Biochemist: The target is an archaeal lipoyl-binding domain-containing protein, and the binder is a nanobody, numbered sequentially along its chain.

Target: MQIEEFEFPEDRYYLKNHAWLKQSNDSIQVGITSLGESLSKGIVHIDLPDPGDVIEAGDILIAYETIKAVSQITLPFNSIVAEVNEILWETPNKINENSYETWIVSVKGEPSHYMKVDEACTYYKELIKKERNRYTQ

Starting nanobody: QVQLQESGGGLVQAGGSLRLSCAASGSISIFNVMGWYRQAPGKQRELVAVINKKRIVYADSVKGRFTISRDNAKNTVYLQMDSLRPEDTAVYYCNALRFEYGLQEYWGQGTQVTVSS

Predicted starting complex, target first:
Amino acid sequence: MQIEEFEFPEDRYYLKNHAWLKQSNDSIQVGITSLGESLSKGIVHIDLPDPGDVIEAGDILIAYETIKAVSQITLPFNSIVAEVNEILWETPNKINENSYETWIVSVKGEPSHYMKVDEACTYYKELIKKERNRYTQ
Amino acid sequence: QVQLQESGGGLVQAGGSLRLSCAASGSISIFNVMGWYRQAPGKQRELVAVINKKRIVYADSVKGRFTISRDNAKNTVYLQMDSLRPEDTAVYYCNALRFEYGLQEYWGQGTQVTVSS
């Protein structure tokens, strides 16, 4: 499904913080949407958790830096880090190159408070509209 | 061959207490993460409590009422459940994770907890 230049694949779920969640075997892969990475261009550093870390809902799962800002991803559910994408220690900009193919961490947990693609597209369509109205005022 | 066996479930009146135990058997190293999940009829399974070397995390619905603890020498995890409510009625599953040659996940068969009003 597509909103303007931003694609939202139908094979995964979405959070309101620009994260996507994709079920993969017995774990959940976490990444950043194409809209999210476009707002965070030029990722230069990423802080990854360790496998086996226990992450409370709302706590920082992923922190990343661009030249202009520090951003973070949190999950709205408790989780356990299963795997981290270690190539991102050296080449974090792969997120910018292909955000939907570049998962960042995978977690064990029972996901909740997520959006299916239709709800996600409605939410982000309004977010894009609000952003452009703010810019033109 | 690793097996997890829960015990301590049963029927209890609201406001009561139960203690669940989950013992691991087999020739194994210490698990990195152990925890408890529950599933009520018609609902999705939920994470109740999880413990590793650094941290304990609880579901919001059980904070202050449930306490997870662990005996590494016995490879056993416990769930002390106090101030039980009817909505705590579920099958409770023990879960363990080991990170040796990748992630290995183990589940118990579950134990029924029923809280009557």
């Amino acid at each position: 499904m597509q909103i303007e230049e931003f694609e939202f694949p139908e094979d995964r779920y979405y959070l309101k913080n620009h994260a996507w969640l994709k079920q993969s075997n017995d774990s959940i892969q976490v990444g950043i949407t194409s809209l999210g990475e476009s707002l965070s261009k030029g990722i230069v550093h990423i802080d990854l958790p360790d496998p086996g870390d226990v992450i409370e809902a709302g706590d920082i799962l992923i922190a990343y830096e661009t030249i202009k800002a520090v951003s973070q991803i949190t999950l709205p559910f408790n989780s356990i880090v299963a795997e981290v994408n270690e190539i991102l220690w050296e080449t974090p900009n792969k997120i910018n190159e292909n955000s939907y193919e570049t998962w960042i961490v995978s977690v064990k947990g029972e996901p909740s408070h997520y959006m299916k693609v239709d709800e996600a597209c409605t939410y982000y369509k309004e977010l894009i509209k609000k952003e452009r109205n703010r810019y033109t005022q | 061959q690793v097996q997890l066996q829960e015990s301590g479930g049963g029927l209890v009146q609201a406001g009561g207490s139960l203690r669940l135990s989950c013992a691991a058997s087999g020739s194994i190293s210490i698990f990195n993460v152990m925890g408890w999940y529950r599933q009520a009829p018609g609902k999705q399974r939920e994470l109740v409590a999880v413990i590793n070397k650094k941290r304990i995390v609880y579901a919001d619905s059980v904070k202050g009422r449930f306490t997870i603890s662990r005996d590494n020498a016995k490879n056993t995890v416990y769930l002390q459940m106090d101030s039980l409510r009817p909505e705590d009625t579920a099958v409770y599953y023990c879960n363990a994770l080991r990170f040796e040659y990748g992630l290995q996940e183990y589940w118990g068969q579950g134990t029924q907890v029923t809280v009557s009003s």

Where is the site?

Structural biologist: It spans target strand residues including Gly52, Val54, Ile80, Ala82 and Lys108, with Pro51, Asn78 and several acidic residues in loops. All structures and outcomes here are computed, with no experimental confirmation.

Biochemist: Binder Leu97, in CDR3, rests against target Ile80. Which way would leucine 97 to isoleucine move predicted binding?

Structural biologist: Downward. Isoleucine only grazes Ile80, probably because branching nearer the backbone shortens its useful reach.

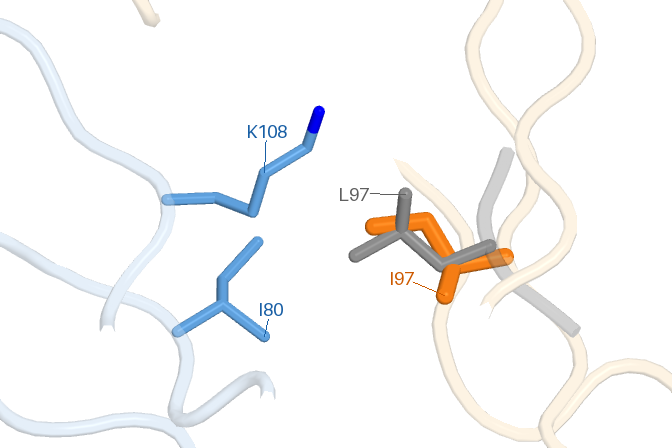
Leucine 97 to isoleucine near target Ile80 and Lys108, with the old side chain gray, the new orange and target residues blue. Only one of the repeated predictions is pictured each time, with dashes for its possible hydrogen bonds; only those that persist from model to model count as bonds in the text.

Biochemist: CDR3's Phe99 covers target Pro51, Gly52 and Ala82. How does phenylalanine 99 to isoleucine rank against the running best?

Structural biologist: The starting design is predicted to bind more strongly. Isoleucine keeps only Pro51, and framework Arg45 loses its salt bridge to target Glu110. The broader ring may cover this patch better.

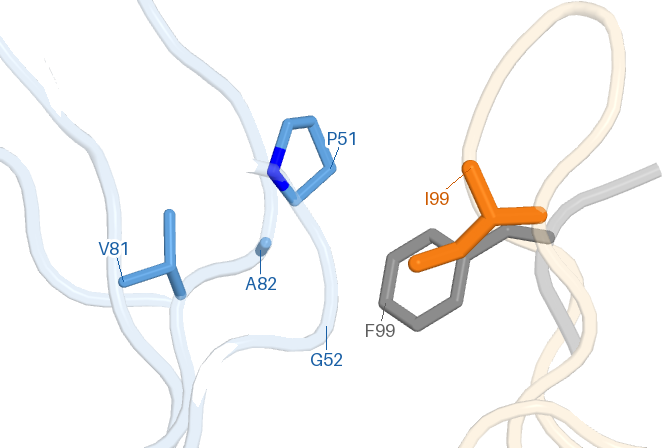
Phenylalanine 99 to isoleucine near target Pro51, Gly52 and Ala82.

Biochemist: CDR3's Glu105 pairs with target Lys108 but lies near the like-charged Asp26. What's the outcome of glutamate 105 to aspartate with phenylalanine 99 to asparagine?

Structural biologist: A large predicted reduction, with no reliable placement on the target. Asparagine is polar for that patch, and aspartate may fall short of Lys108, but their effects aren't separated.

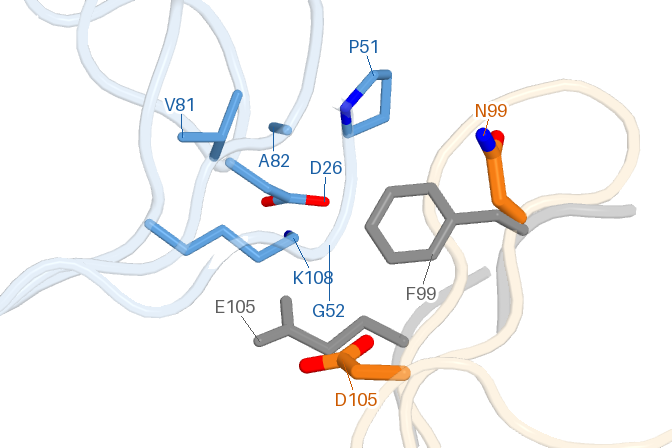
Phenylalanine 99 to asparagine and glutamate 105 to aspartate near target Pro51, Ala82, Asp26 and Lys108.

Biochemist: Should I expect a boost from glutamate 105 to aspartate with phenylalanine 99 to isoleucine?

Structural biologist: No, expect a steep decline, and the binding geometry becomes uncertain. Ile99 alone was less damaging, so shortening the side chain that reaches target Lys108 probably adds harm.

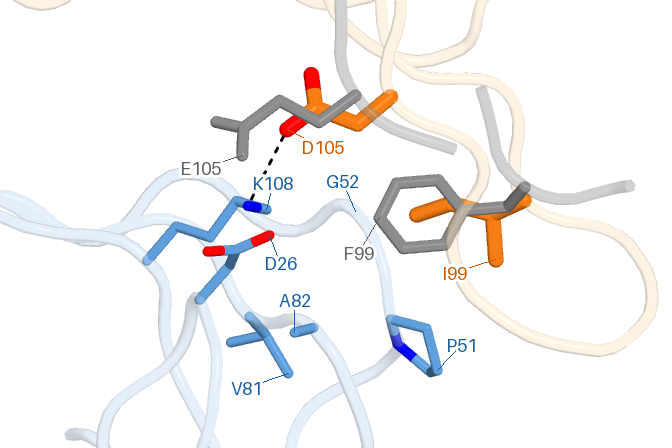
Phenylalanine 99 to isoleucine and glutamate 105 to aspartate near target Pro51, Ala82, Asp26 and Lys108.

Biochemist: CDR1's Val33 touches target Gly52 and Ile80. Briefly: valine 33 to tyrosine, plus phenylalanine 99 to leucine?

Structural biologist: It severely impairs predicted binding, leaving no trustworthy complex. Tyrosine may crowd a space that fits valine, though this mutant alone can't assign blame.

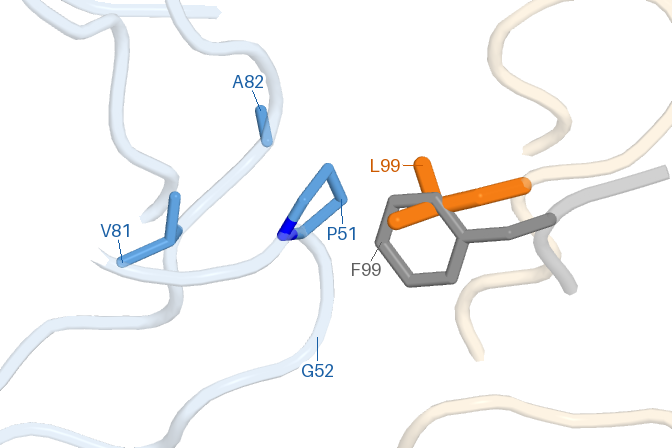
Phenylalanine 99 to leucine, overlaid on the earlier pose, near target Pro51, Gly52 and Ala82.

Biochemist: In CDR2, Val50 meets target Val54 and Ile80, while Ala59 brushes Asn78. After valine 50 to glutamine and alanine 59 to glutamine, does binding go down?

Structural biologist: Yes, sharply in the prediction, and no convincing arrangement emerges. An amide against two hydrophobic side chains could be costly, as could extra bulk at 59.

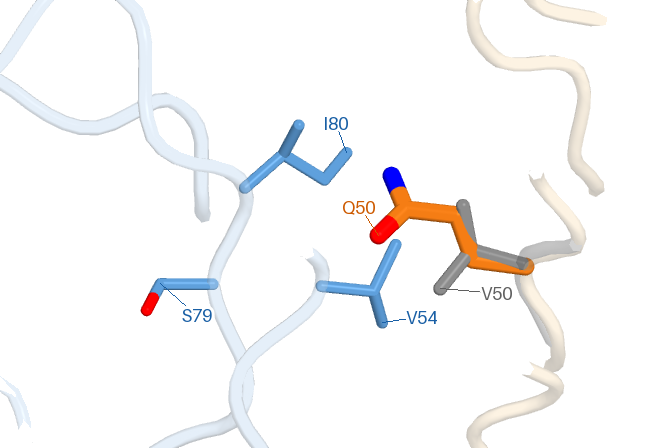
Valine 50 to glutamine, overlaid on the earlier pose, near target Val54 and Ile80.

Biochemist: The backbone of CDR2's Tyr58 hydrogen-bonds to target Asn78. Where would tyrosine 58 to tryptophan, with leucine 97 to isoleucine at the Ile80 contact, move binding?

Structural biologist: Far downward in the prediction, with no dependable pose. Ile97 alone cost less, so tryptophan probably contributes, perhaps by displacing that backbone.

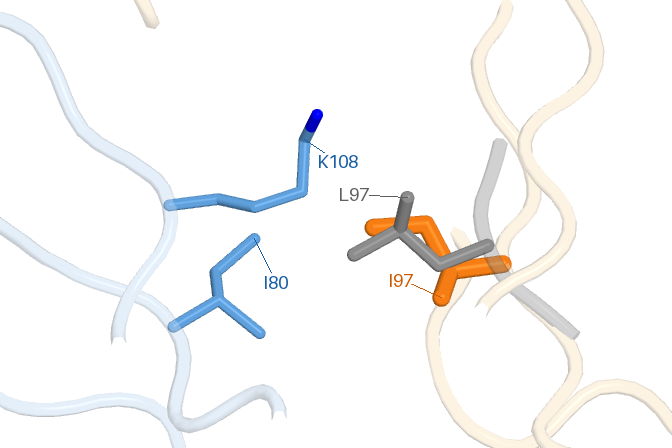
Leucine 97 to isoleucine near target Ile80 and Lys108.

Biochemist: CDR2's Asn52 hydrogen-bonds to the backbone of target Gly52 and touches Val54. Rank asparagine 52 to lysine against the running best.

Structural biologist: The running best is predicted to bind far more strongly, and the mutant's position is unresolved. A long, charged chain probably can't replace a compact amide so close to the target's backbone.

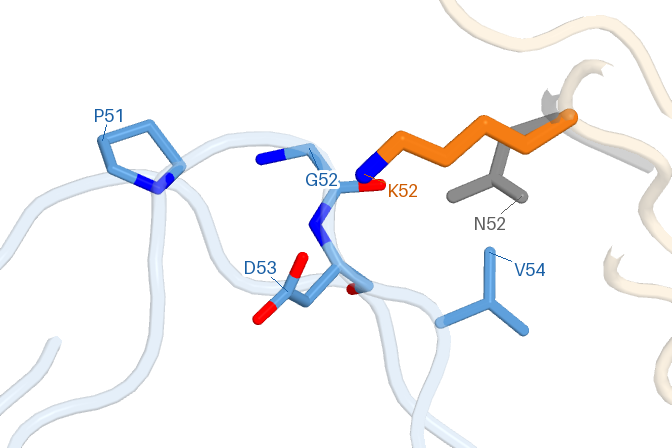
Asparagine 52 to lysine, overlaid on the earlier pose, near target Gly52, Asp53 and Val54.

Biochemist: CDR2's Arg55 hydrogen-bonds to the backbone of target Val54 and forms salt bridges with Glu56 and Asp59. What comes of arginine 55 to valine, with tyrosine 58 to glutamine beside target Asn78?

Structural biologist: A large predicted reduction, without a credible complex. Valine's side chain can make none of those bonds, a plausible cause, though Gln58 may matter too.

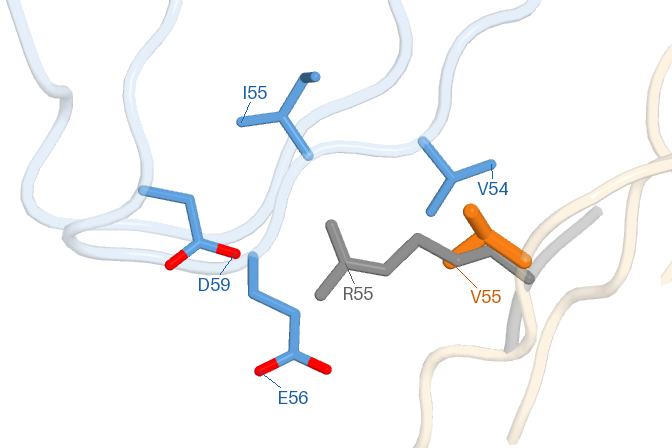
Arginine 55 to valine near target Val54, Glu56 and Asp59.

Biochemist: CDR1's Asn32 makes no consistent contact with the target. Should I expect asparagine 32 to aspartate to boost binding?

Structural biologist: Yes, a boost is predicted, and this mutant becomes the running best. Aspartate makes no consistent contact either, so the contacts don't explain the gain.

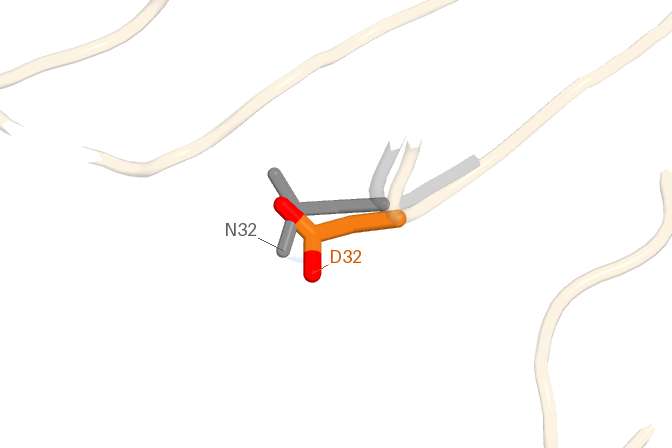
Asparagine 32 to aspartate, with no target residue close enough to draw.

Biochemist: Lys53 in CDR2 and Tyr101 in CDR3 also lack stable target contacts. Briefly: lysine 53 to aspartate with tyrosine 101 to arginine?

Structural biologist: It improves predicted binding, so both join Asp32 in the running best. Neither new residue engages the target steadily. The reason is unclear, and the credit belongs to the pair.

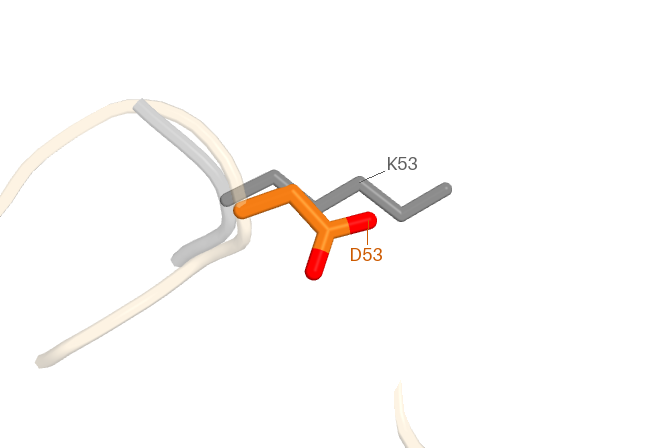
Lysine 53 to aspartate, with no target residue close enough to draw.

Biochemist: CDR2's Val57 nestles against target Val54, Glu56 and Asn78. After valine 57 to lysine, does binding go down?

Structural biologist: Yes, predicted binding falls steeply, and the mutant can't be placed reliably. Despite the nearby acid, this spot seems to need compact, nonpolar packing.

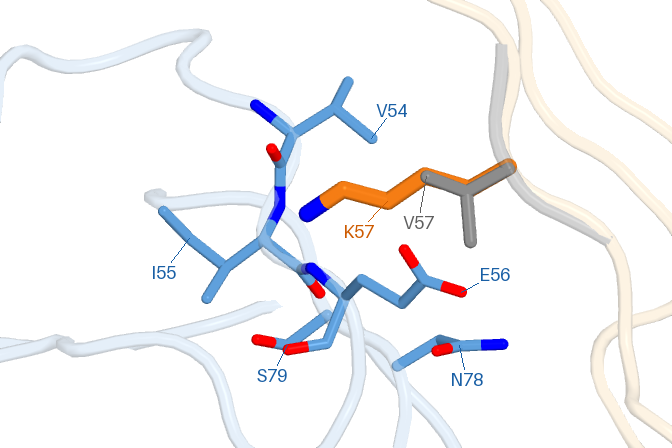
Valine 57 to lysine, overlaid on the earlier pose, near target Val54, Glu56 and Asn78.

Biochemist: Phe99 still covers target Pro51, Gly52 and Ala82. In what direction, if any, would phenylalanine 99 to leucine alone move predicted binding?

Structural biologist: It stays about level, so the running best stands. Leucine loses Ala82 but keeps Pro51 and Gly52, apparently enough coverage. That casts suspicion on Tyr33 in the earlier pair, although the background differs.

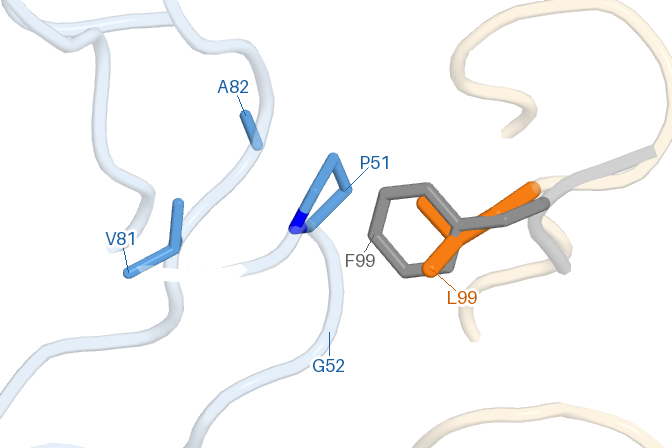
Phenylalanine 99 to leucine near target Pro51, Gly52 and Ala82.

Biochemist: CDR2's Ile56 has no lasting target contact. Rank isoleucine 56 to alanine, plus phenylalanine 99 to isoleucine, against the running best.

Structural biologist: They look equivalent in the prediction, so neither substitution is kept. Ala56 stays uninvolved, and Ile99 touches only Pro51. Binder Tyr37 and Arg45 lose target Glu110, while Leu47's backbone bonds to it and Val33 gains target Val54. Either Ala56 or the newer background may offset isoleucine's earlier cost.

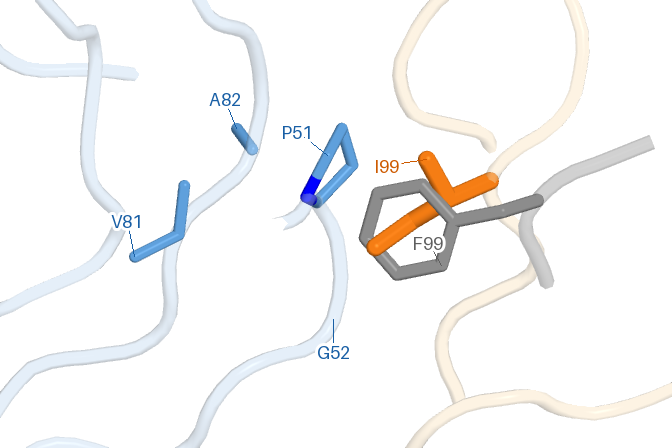
Phenylalanine 99 to isoleucine near target Pro51, Gly52 and Ala82.

Biochemist: Returning to the binder residues facing target Gly52, what's the outcome of asparagine 52 to aspartate with phenylalanine 99 to valine?

Structural biologist: A large predicted reduction. Asp52 still touches target Val54 but bonds to its backbone instead of Gly52's, and Val99 reaches only Pro51. Val33 gains Val54, while Tyr37 and Arg45 lose Glu110. Losing the amide's hydrogen-bond donor, shrinking residue 99, or both could be responsible.

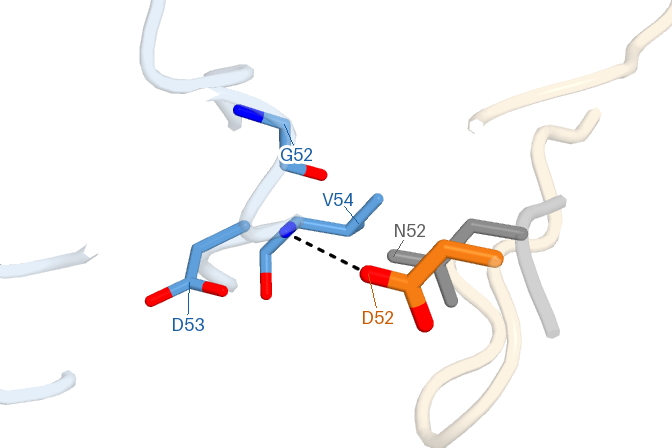
Asparagine 52 to aspartate near target Gly52, Asp53 and Val54.

Biochemist: Should I expect a boost from phenylalanine 99 to glycine, at that same Pro51 patch?

Structural biologist: No, expect a large decline. Glycine holds no steady contact. Binder Leu97 picks up target Lys108, but Leu47 and Tyr58 lose Asn78, and Arg45 no longer nestles against Glu110. Removing the side chain seems to unsettle the wider interface.

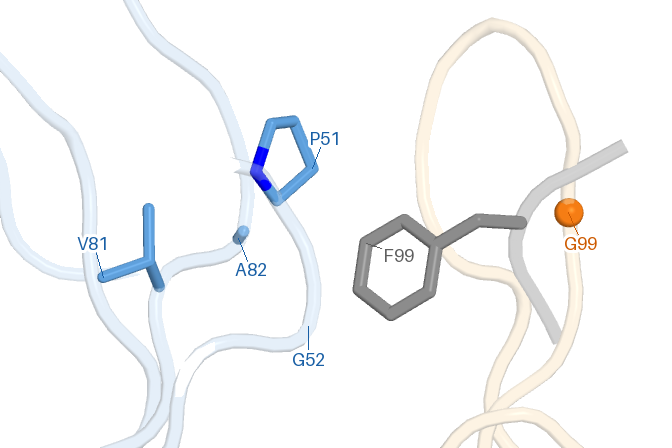
Phenylalanine 99 to glycine near target Pro51, Gly52 and Ala82.

Biochemist: Which design is best overall?

Structural biologist: The one with asparagine 32 to aspartate, lysine 53 to aspartate and tyrosine 101 to arginine. It is predicted to bind far better than the start, with moderate confidence in its interface.

Final nanobody: QVQLQESGGGLVQAGGSLRLSCAASGSISIFDVMGWYRQAPGKQRELVAVINDKRIVYADSVKGRFTISRDNAKNTVYLQMDSLRPEDTAVYYCNALRFERGLQEYWGQGTQVTVSS

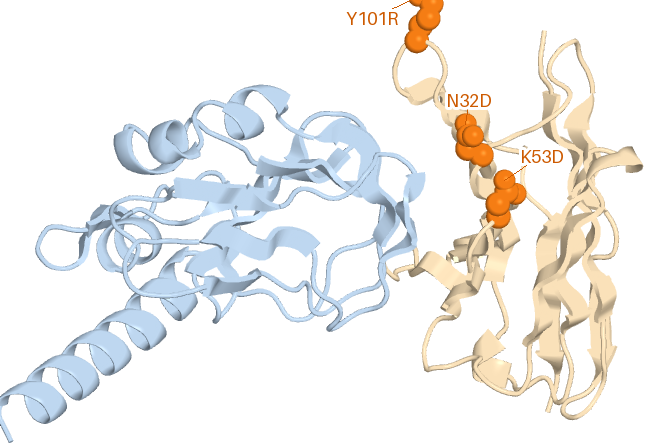
The final complex, with the target pale blue, the binder pale orange and the side chains that differ from the start as orange spheres.

Biochemist: What does this target want from a binder?

Structural biologist: The predictions favor a nonpolar center, with binder Val33, Val50, Val57 and Leu97 over target Val54 and Ile80. Position 99 needs a sizable hydrophobic side chain at Pro51 and Gly52: phenylalanine or leucine, with isoleucine depending on context.

Around that center, they favor the amide of binder Asn52 at target Gly52, Tyr58's backbone bond to Asn78, and long, complementary charges: Arg55 to Glu56 and Asp59, Lys63 to Glu56, Arg45 to Glu110, and Glu105 to Lys108. Support for several of these comes only from paired substitutions or modelled contacts.

They disfavor lysine at 52 or 57, isoleucine at 97 and glycine at 99, and less certainly bulk at 33, polarity at 50 or a shorter acid at 105. The predicted gains come from keeping the contacting residues and changing loop positions that don't steadily touch the target.